Researcher: What surface does this minibinder cover on its target, a Mimiviridae phosphomannomutase?

Modeller: A patch of helices and loops with a strand at its edge, where aromatic and aliphatic side chains lie among charged ones. All the structures and binding outcomes here come from computation, not measurement.

Researcher: The target sequence is MTIILFDVDGTLTESGKVLDKKMIDIIIKLYYMGYILGVVGGGTYKKIKKQLRIVLHYFKYIFAESGSVIYVDLRKVKQKNILKNCNKKVLNKLIKKSLYYISKMPIKYSGNQIDLRHGMIYVSCPGIQATNKIRNYFIKKDIKLNLRNNLIINLKKYDKDDEFNINIGGSVGISIQPKGWSKLDAMYYFQELKIEDEIYYFGDKYEPTGNDYPIINYLGDKGIKVNNYLETIDKLVDIFKL

The 71-residue binder starts as MTKAERKYQRDLKKLLKQHKALYKRKKREGASEYTLTEIRMLIPFIKGHLRMGDFTERAVFHFREMLAELS

Co-folded model of the target and the binder:
């Protein structure tokens, strides 16, 4: 059997958009040809469901949040919990220090500075609930005063064994996630199940710093690089003789 | 056809009827064209499963979720 996995944004869709008719028709054709279909997206299951529209149930595997939340046959079967599956003592310290250093920033605040996700914590300096005005004020201060880079430098002092990646995230925050957690988690899941099926992956963020790189590099010639969803269609037609 | 597939076929036939009824109800209630279009787009896909003989738990589950979300 052959498993065909896809990134969503930039690979199956335009970034942030839903599937168009051309891609819907291709997915249906692949399904009825007997291919096993899946997606590995950075977004939540809810976002991925909206983007896949009516063809959602043609996908057997949905790796949401870059593989931190796994659905099989539209049922959740595995979920990482960053509060349980990593060094809790270090993570708790990083959260405490994030709040401390944010409290010293010359910015305006709203609510929800600590956004707990399954595979990472997003720390929003002004808070997730910030209005555009408050966000823009932070962005200006950050550019001038290097606020997020200094936050990262200070936080790394509390991760002595270098167990976490602490990176700039979005326009107003940082991400804290365990090292080794990536889209490659989809491959580890298939290894746990002892899946022997041939696996293809299509992705558009294939440069060494992109989030598709780990899985594309792992799969060698079956890691298919694309630059937009129309190229995905072209390569699917060529590789699978559609 | 297996016992499970016959059950899923019956479920899909019921879901088709339910989605058609939902469309009519939402139209009477003055729902937005966006909402009406979303319901209307599902009907051909349920019919397609019935026509192709594609009777799976995953399809039934998905169409039930859509019915609940759009209701």
């Amino acid at each position: 059997m052959t498993i065909i996995l896809f990134d969503v944004d930039g690979t199956l869709t335009e970034s942030g958009k839903v599937l168009d008719k051309k891609m819907i028709d291709i997915i249906i054709k692949l399904y009825y040809m007997g291919y096993i279909l899946g997606v590995v997206g950075g977004g939540t299951y809810k976002k991925i469901k909206k983007q896949l529209r009516i063809v959602l149930h043609y996908f057997k595997y949905i790796f949401a949040e870059s593989g931190s939340v796994i659905y099989v046959d539209l049922r959740k079967v595995k979920q990482k919990n960053i509060l349980k599956n990593c060094n809790k003592k270090v993570l708790n310290k990083l959260i405490k220090k994030s709040l401390y250093y944010i409290s010293k920033m010359p910015i305006k605040y709203s609510g929800n500075q600590i956004d707990l996700r399954h595979g990472m914590i997003y720390v929003s300096c002004p808070g997730i609930q910030a209005t555009n005005k408050i966000r823009n004020y932070f962005i200006k201060k950050d550019i001038k005063l290097n606020l997020r880079n200094n936050l990262i430098i200070n936080l790394k002092k509390y991760d002595k064994d270098d167990e976490f990646n602490i990176n700039i995230g979005g326009s107003v925050g940082i991400s804290i996630q365990p090292k080794g957690w990536s889209k490659l988690d989809a491959m580890y899941y298939f290894q746990e199940l002892k899946i022997e099926d041939e696996i293809y992956y299509f992705g558009d963020k294939y440069e060494p710093t992109g989030n598709d790189y780990p899985i594309i590099n792992y799969l060698g010639d079956k890691g298919i690089k694309v630059n937009n969803y129309l190229e995905t269609i072209d390569k699917l037609v060529d590789i699978f003789k559609l | 056809m297996t016992k499970a597939e016959r059950k899923y076929q019956r479920d899909l036939k019921k879901l088709l009827k339910q989605h058609k009824a939902l469309y009519k109800r939402k139209k009477r209630e003055g729902a937005s064209e966006y909402t009406l279009t979303e319901i209307r787009m599902l009907i051909p896909f349920i019919k397609g499963h019935l026509r192709m003989g594609d009777f799976t738990e995953r399809a039934v589950f998905h169409f039930r979720e859509m019915l609940a979300e759009l209701s």

How do they meet?

Modeller: The binder's second helix lays L42 and F45 against target I54, while its H49 hydrogen-bonds to target H57 and Y58. Binder D54, in a loop, bonds to target Y31 and Y32. The third helix surrounds target H57 with R58, A59, H62 and F63. Each design is built on and compared with the best so far, called the reference. Changes always name binder residues.

Researcher: G48, in the second helix, has no lasting contact with the target. Does G48Q favour or disfavour binding?

Modeller: It favours predicted binding and becomes the reference. Q48 rests against target Y32, though binder F61 loses touch with target R75. Glutamine probably helps by reaching a ring that glycine cannot, and it also suits a helix better.

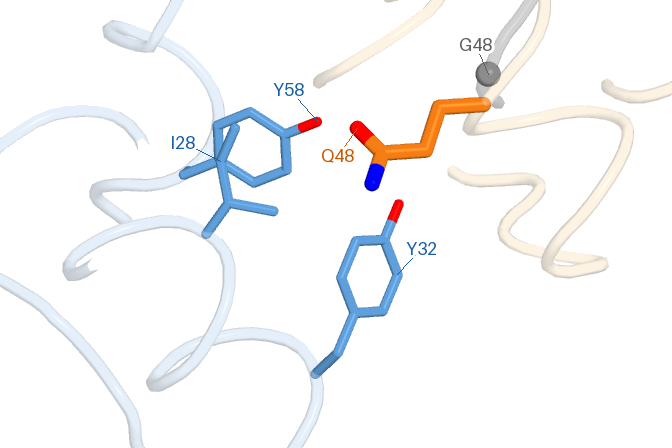
G48Q beside target I28, Y32 and Y58, with the old side chain gray, the new one orange and target residues blue. Throughout, dashed lines are the polar contacts of just the one model drawn; the text goes by what most predictions agree on, which may be fewer bonds.

Researcher: E57, in the third helix, forms a salt bridge with target R75. Does E57Q weaken the interaction?

Modeller: No, the modelled interaction is essentially unaffected, so the reference stays. Q57 only grazes target D73 and R75. Binder E38 and H62 gain polar links to target R53, while binder H49 stops leaning on target Y58. The bridge seems dispensable, or the gains offset its loss.

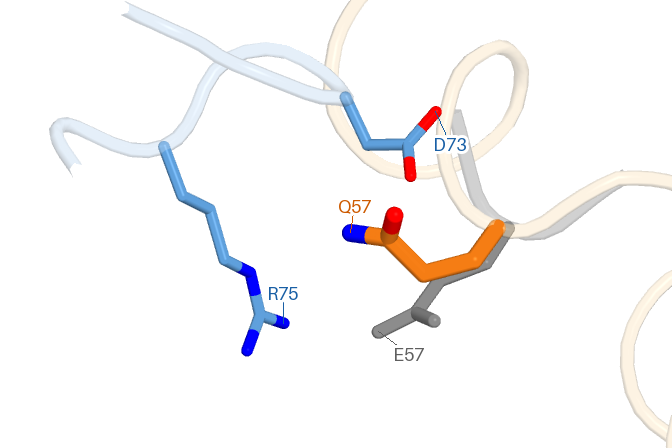
E57Q with target D73 and R75.

Researcher: Is binding diminished if that same bridging glutamate becomes valine, in E57V?

Modeller: Yes, predicted binding is diminished, and the change is dropped. V57 hardly reaches target R75. Since glutamine is tolerated, lost charge alone is an unlikely explanation. Valine is short, nonpolar and branched near the backbone, which may suit neither the helix nor its charged neighbour.

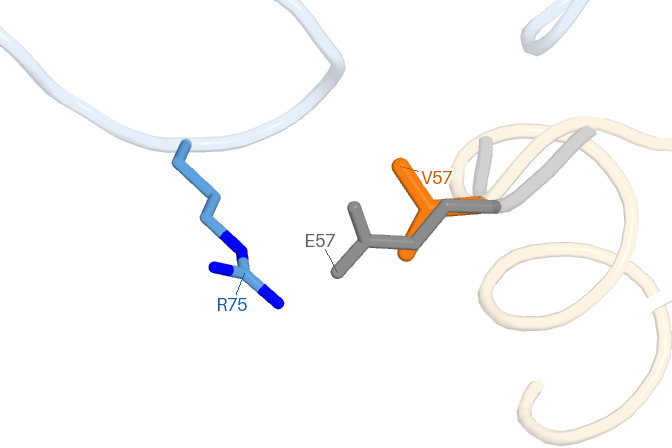
E57V with target R75.

Researcher: H62, in the third helix, nestles among target I54, L56, H57 and L74 and hydrogen-bonds to that histidine. How does H62V bear on binding?

Modeller: It strongly disfavours binding in the prediction and is discarded. The binder cannot be placed reliably, so there are no new contacts to read. Presumably valine falls short of an imidazole ring that both fills this space and supplies a hydrogen bond.

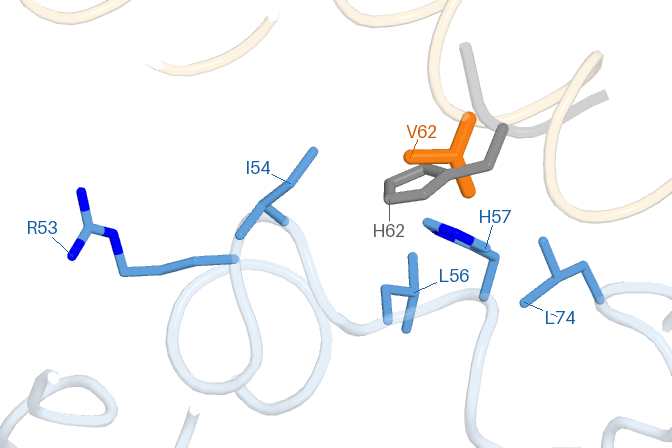
H62V with target R53, I54, L56, H57 and L74.

Researcher: M41, in the second helix, just brushes target R53. Does M41N weaken the interaction?

Modeller: No, the computed interaction tightens, and this is the new reference. N41 itself only skims target I54. The gains centre on target R53, which forms a salt bridge with binder E38, accepts a backbone hydrogen bond from H62 and touches M66. A smaller neighbour may let the arginine settle. However, the same polar links appear with E57Q without benefit, so they are not the whole explanation.

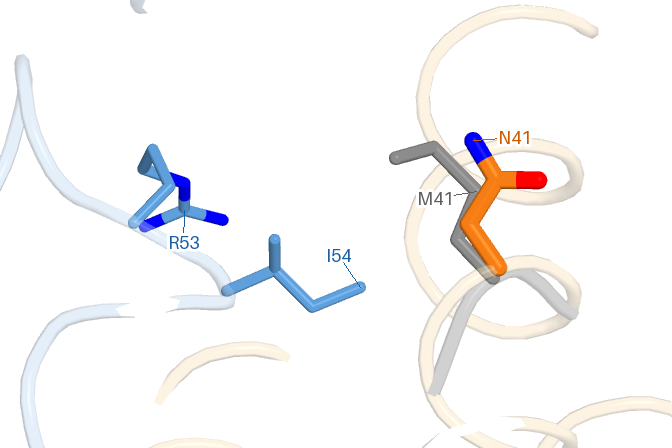
M41N with target R53 and I54.

Researcher: A4 lies in the first helix, out of contact with the target. Is binding diminished in the A4E variant?

Modeller: No, predicted binding is undiminished but no better, so A4 stays. Glutamate makes no contact either, and its charge probably lies too far away to matter.

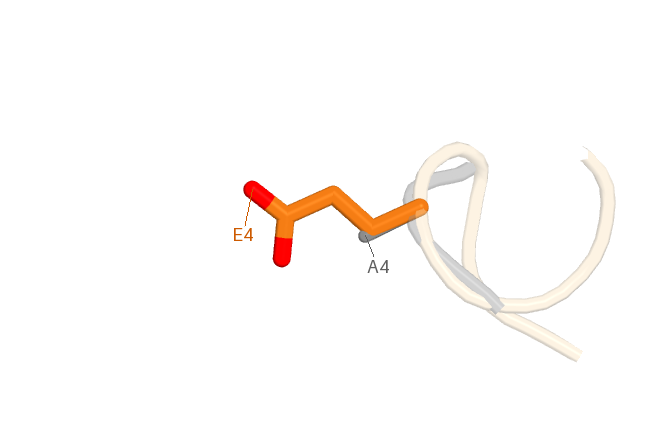
A4E, with no target residue near enough to draw.

Researcher: R58, in the third helix, bonds to the backbone of target H57 and forms a salt bridge with D73. It lies against both, and against L74 and the similarly charged K60. Does R58H favour binding or disfavour it?

Modeller: It heavily disfavours predicted binding and is not kept. H58 retains the backbone bond and still touches target H57, D73 and L74. It loses the bridge and the K60 contact, and binder A59 parts from target H57. In this reference, arginine's reach and charge appear to outweigh any repulsion from the lysine.

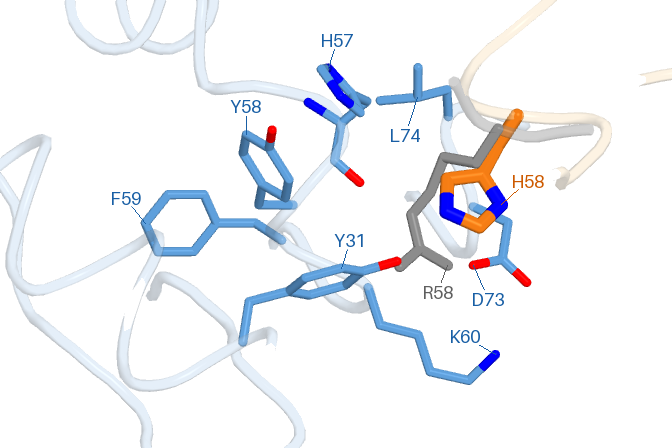
R58H with target residues including H57, K60, D73 and L74.

Researcher: R58 makes those same contacts, its neighbour A59 touches target H57, and E69 now pairs with target R53. Does R58Y+A59G+E69Q weaken the interaction?

Modeller: Yes, the predicted interaction is far weaker, with no dependable placement, and the reference stands. The changes remove charged partners for target D73 and R53 and put a flexible glycine in the third helix. Any of these could contribute, and none can be singled out.

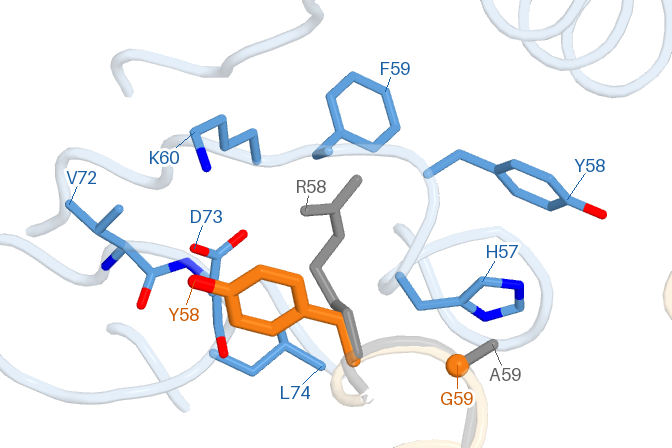
R58Y and A59G, laid onto the earlier design's pose, with target residues including H57, K60, D73 and L74.

Researcher: K14 in the first helix and P44 in the second make no sustained contact, while M52 lies against target Y32. Is binding diminished with K14E+P44K+M52K?

Modeller: No, it is enhanced in the model, and all three changes enter the reference. E14 and K44 stay clear of the target, and K52 still meets Y32, as lysine's hydrocarbon stem allows. Binder E38 and N41 now press against target I54, and F45 trades target I24 for V55. Binder H49 loses its bond to target Y58. Removing proline may let the helix sit better, but that change is not isolated.

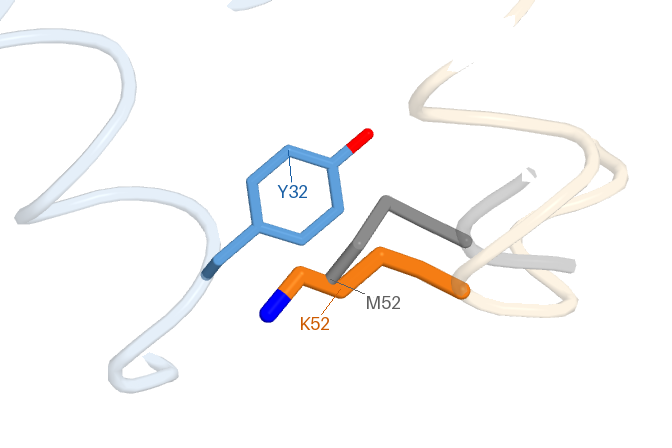
M52K with target Y32.

Researcher: E38 touches target I54 and pairs with R53, E57 pairs with target R75, and F61 lies against target L74. What does E38S+E57A+F61W do to binding?

Modeller: It greatly disfavours modelled binding and is set aside. The binder adopts a different pose, with S38 against target K194, W61 faintly touching target N85 and A57 free. Losing charged anchors while enlarging a ring may undermine the original fit, though the effects cannot be separated.

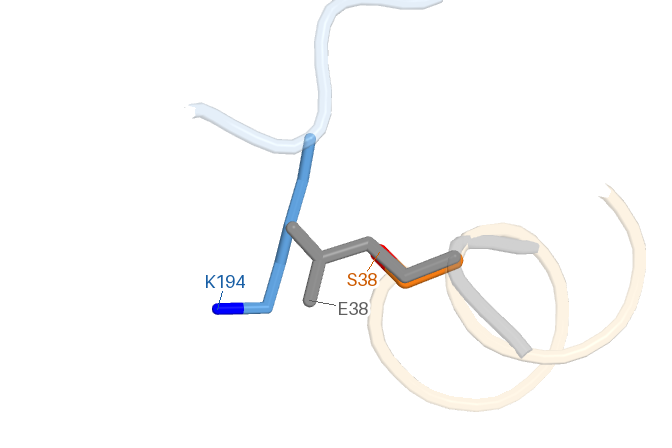
E38S with target K194, the old binder laid onto the new pose.

Researcher: L42, in the second helix, rests against target I54. Does L42F weaken the interaction?

Modeller: Yes, it weakens the predicted interaction, so leucine stays. F42 still meets target I54, but binder E38 loses that contact and F45 loses target V55. Binder Q48 leaves target Y32 and bonds to Y58. The larger ring probably nudges its neighbours out of place.

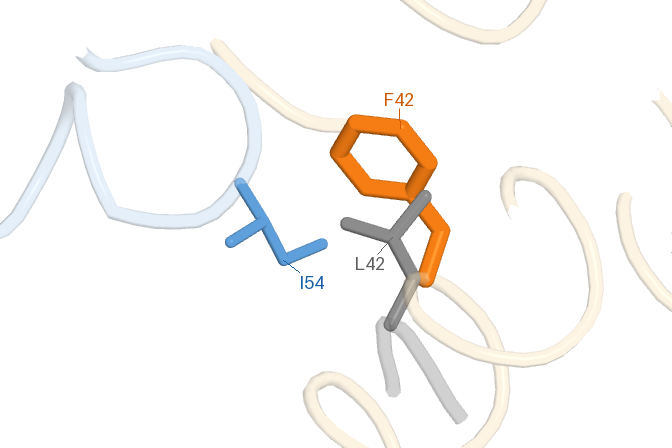
L42F with target I54.

Researcher: H49, in the same helix, hydrogen-bonds to target H57. Is binding diminished in the H49N variant?

Modeller: No, computed binding is about level, and the reference is unchanged. N49 bonds to target Y32 instead. One polar link seems to stand in for another.

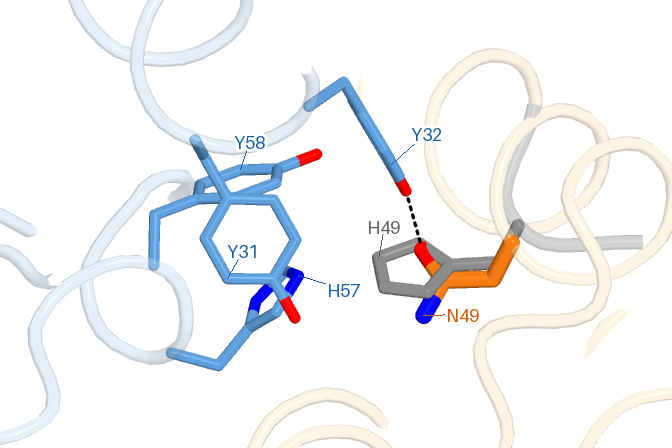
H49N with target Y31, Y32, H57 and Y58.

Researcher: R58 still spans target H57, K60, D73 and L74, with its backbone bond and salt bridge. On the present reference, does R58H favour or disfavour binding?

Modeller: The prediction is that it does neither, and arginine stays. H58 touches target H57, D73 and L74 but has neither the bridge nor the backbone bond, while binder H49 regains its bond to target Y58. The contacts do not explain why the earlier large penalty vanishes. Perhaps K14E+P44K+M52K leaves the binder less reliant on this arginine.

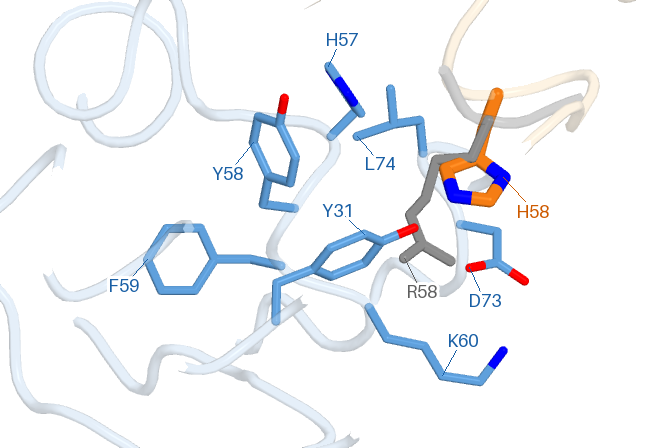
R58H in the updated reference, with target residues including H57, Y58, D73 and L74.

Researcher: In the second helix, Y34 grazes target V18 and R53, L42 touches I54, and F45 covers I28, I54 and V55. Does Y34N+L42F+F45Y weaken the interaction?

Modeller: Yes, the modelled interaction weakens, and none of the changes is kept. N34 loses contact, F42 stays on target I54, and Y45 keeps I28 and I54 but not V55. Binder E38 leaves target I54, and M66 leaves target R53. L42F is unfavourable alone and could account for this, so the other changes cannot be judged.

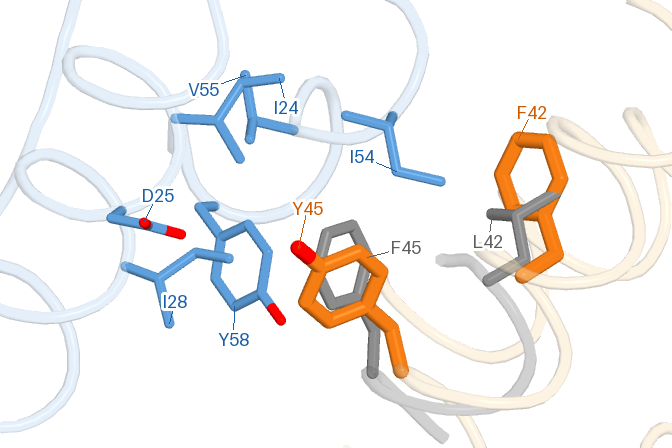
F45Y and L42F with target residues including I28, I54 and V55.

Researcher: Loop residue D54 lies against and bonds to target Y31 and Y32. In the third helix, F61 touches target L74 and F63 touches target H57. Is binding diminished with D54N+F61L+F63Y?

Modeller: No, predicted binding is much the same, and the reference holds. N54 touches both tyrosines but bonds only to Y31. L61 loses target L74 and merely brushes R75, while Y63 keeps its contact with target H57 and adds a hydrogen bond. Gains and losses may cancel.

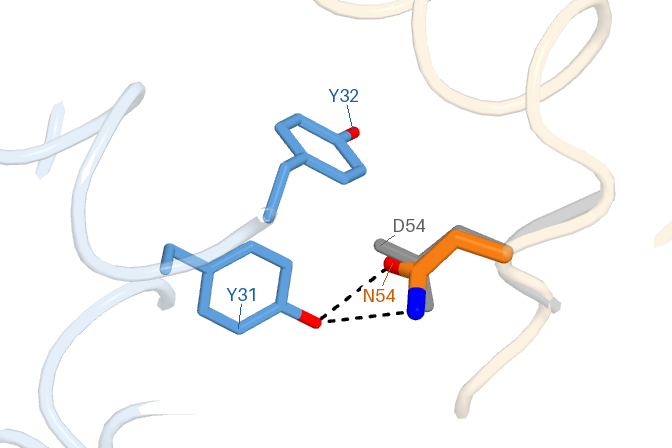
D54N with target Y31 and Y32.

Researcher: Which design is best overall?

Modeller: The one carrying K14E+M41N+P44K+G48Q+M52K. It is predicted to bind far better than the start, with a confidently modelled interface.

Its sequence is MTKAERKYQRDLKELLKQHKALYKRKKREGASEYTLTEIRNLIKFIKQHLRKGDFTERAVFHFREMLAELS

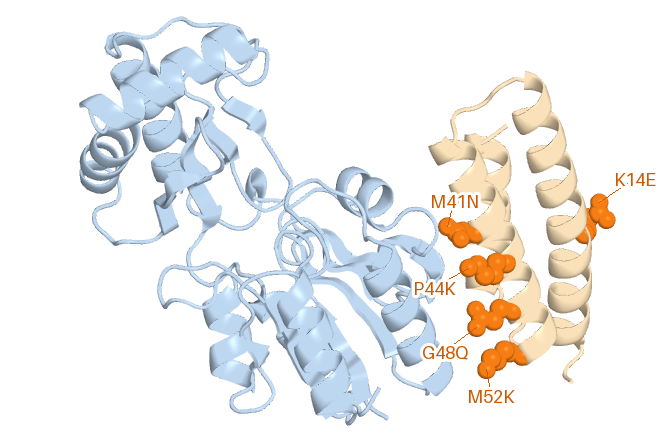
The whole final complex, with the target pale blue, the binder pale orange and the side chains that differ from the start as orange spheres.

Researcher: What does this target want from a binder?

Modeller: The predictions favour histidine at binder position 62, fitted among target I54, L56 and H57. They favour leucine over phenylalanine at 42, beside F45 on the hydrophobic patch of target I28, I54 and V55. Glutamine at 48 reaches target Y32, and the small, polar N41 suits the edge of that patch. Position 49 accepts histidine or asparagine as a hydrogen-bonding partner.

Around the rim, the best design pairs E38 and E69 with target R53, and R58 with target D73. Arginine is the safer choice at 58, although its importance depends on the rest of the binder. Position 57, facing target R75, does best with a long polar side chain, charged or not. E14, K44 and K52 are supported only as a set.

The predictions argue against valine at 57 or 62, added bulk at 42, and combined changes that strip several salt bridges at once.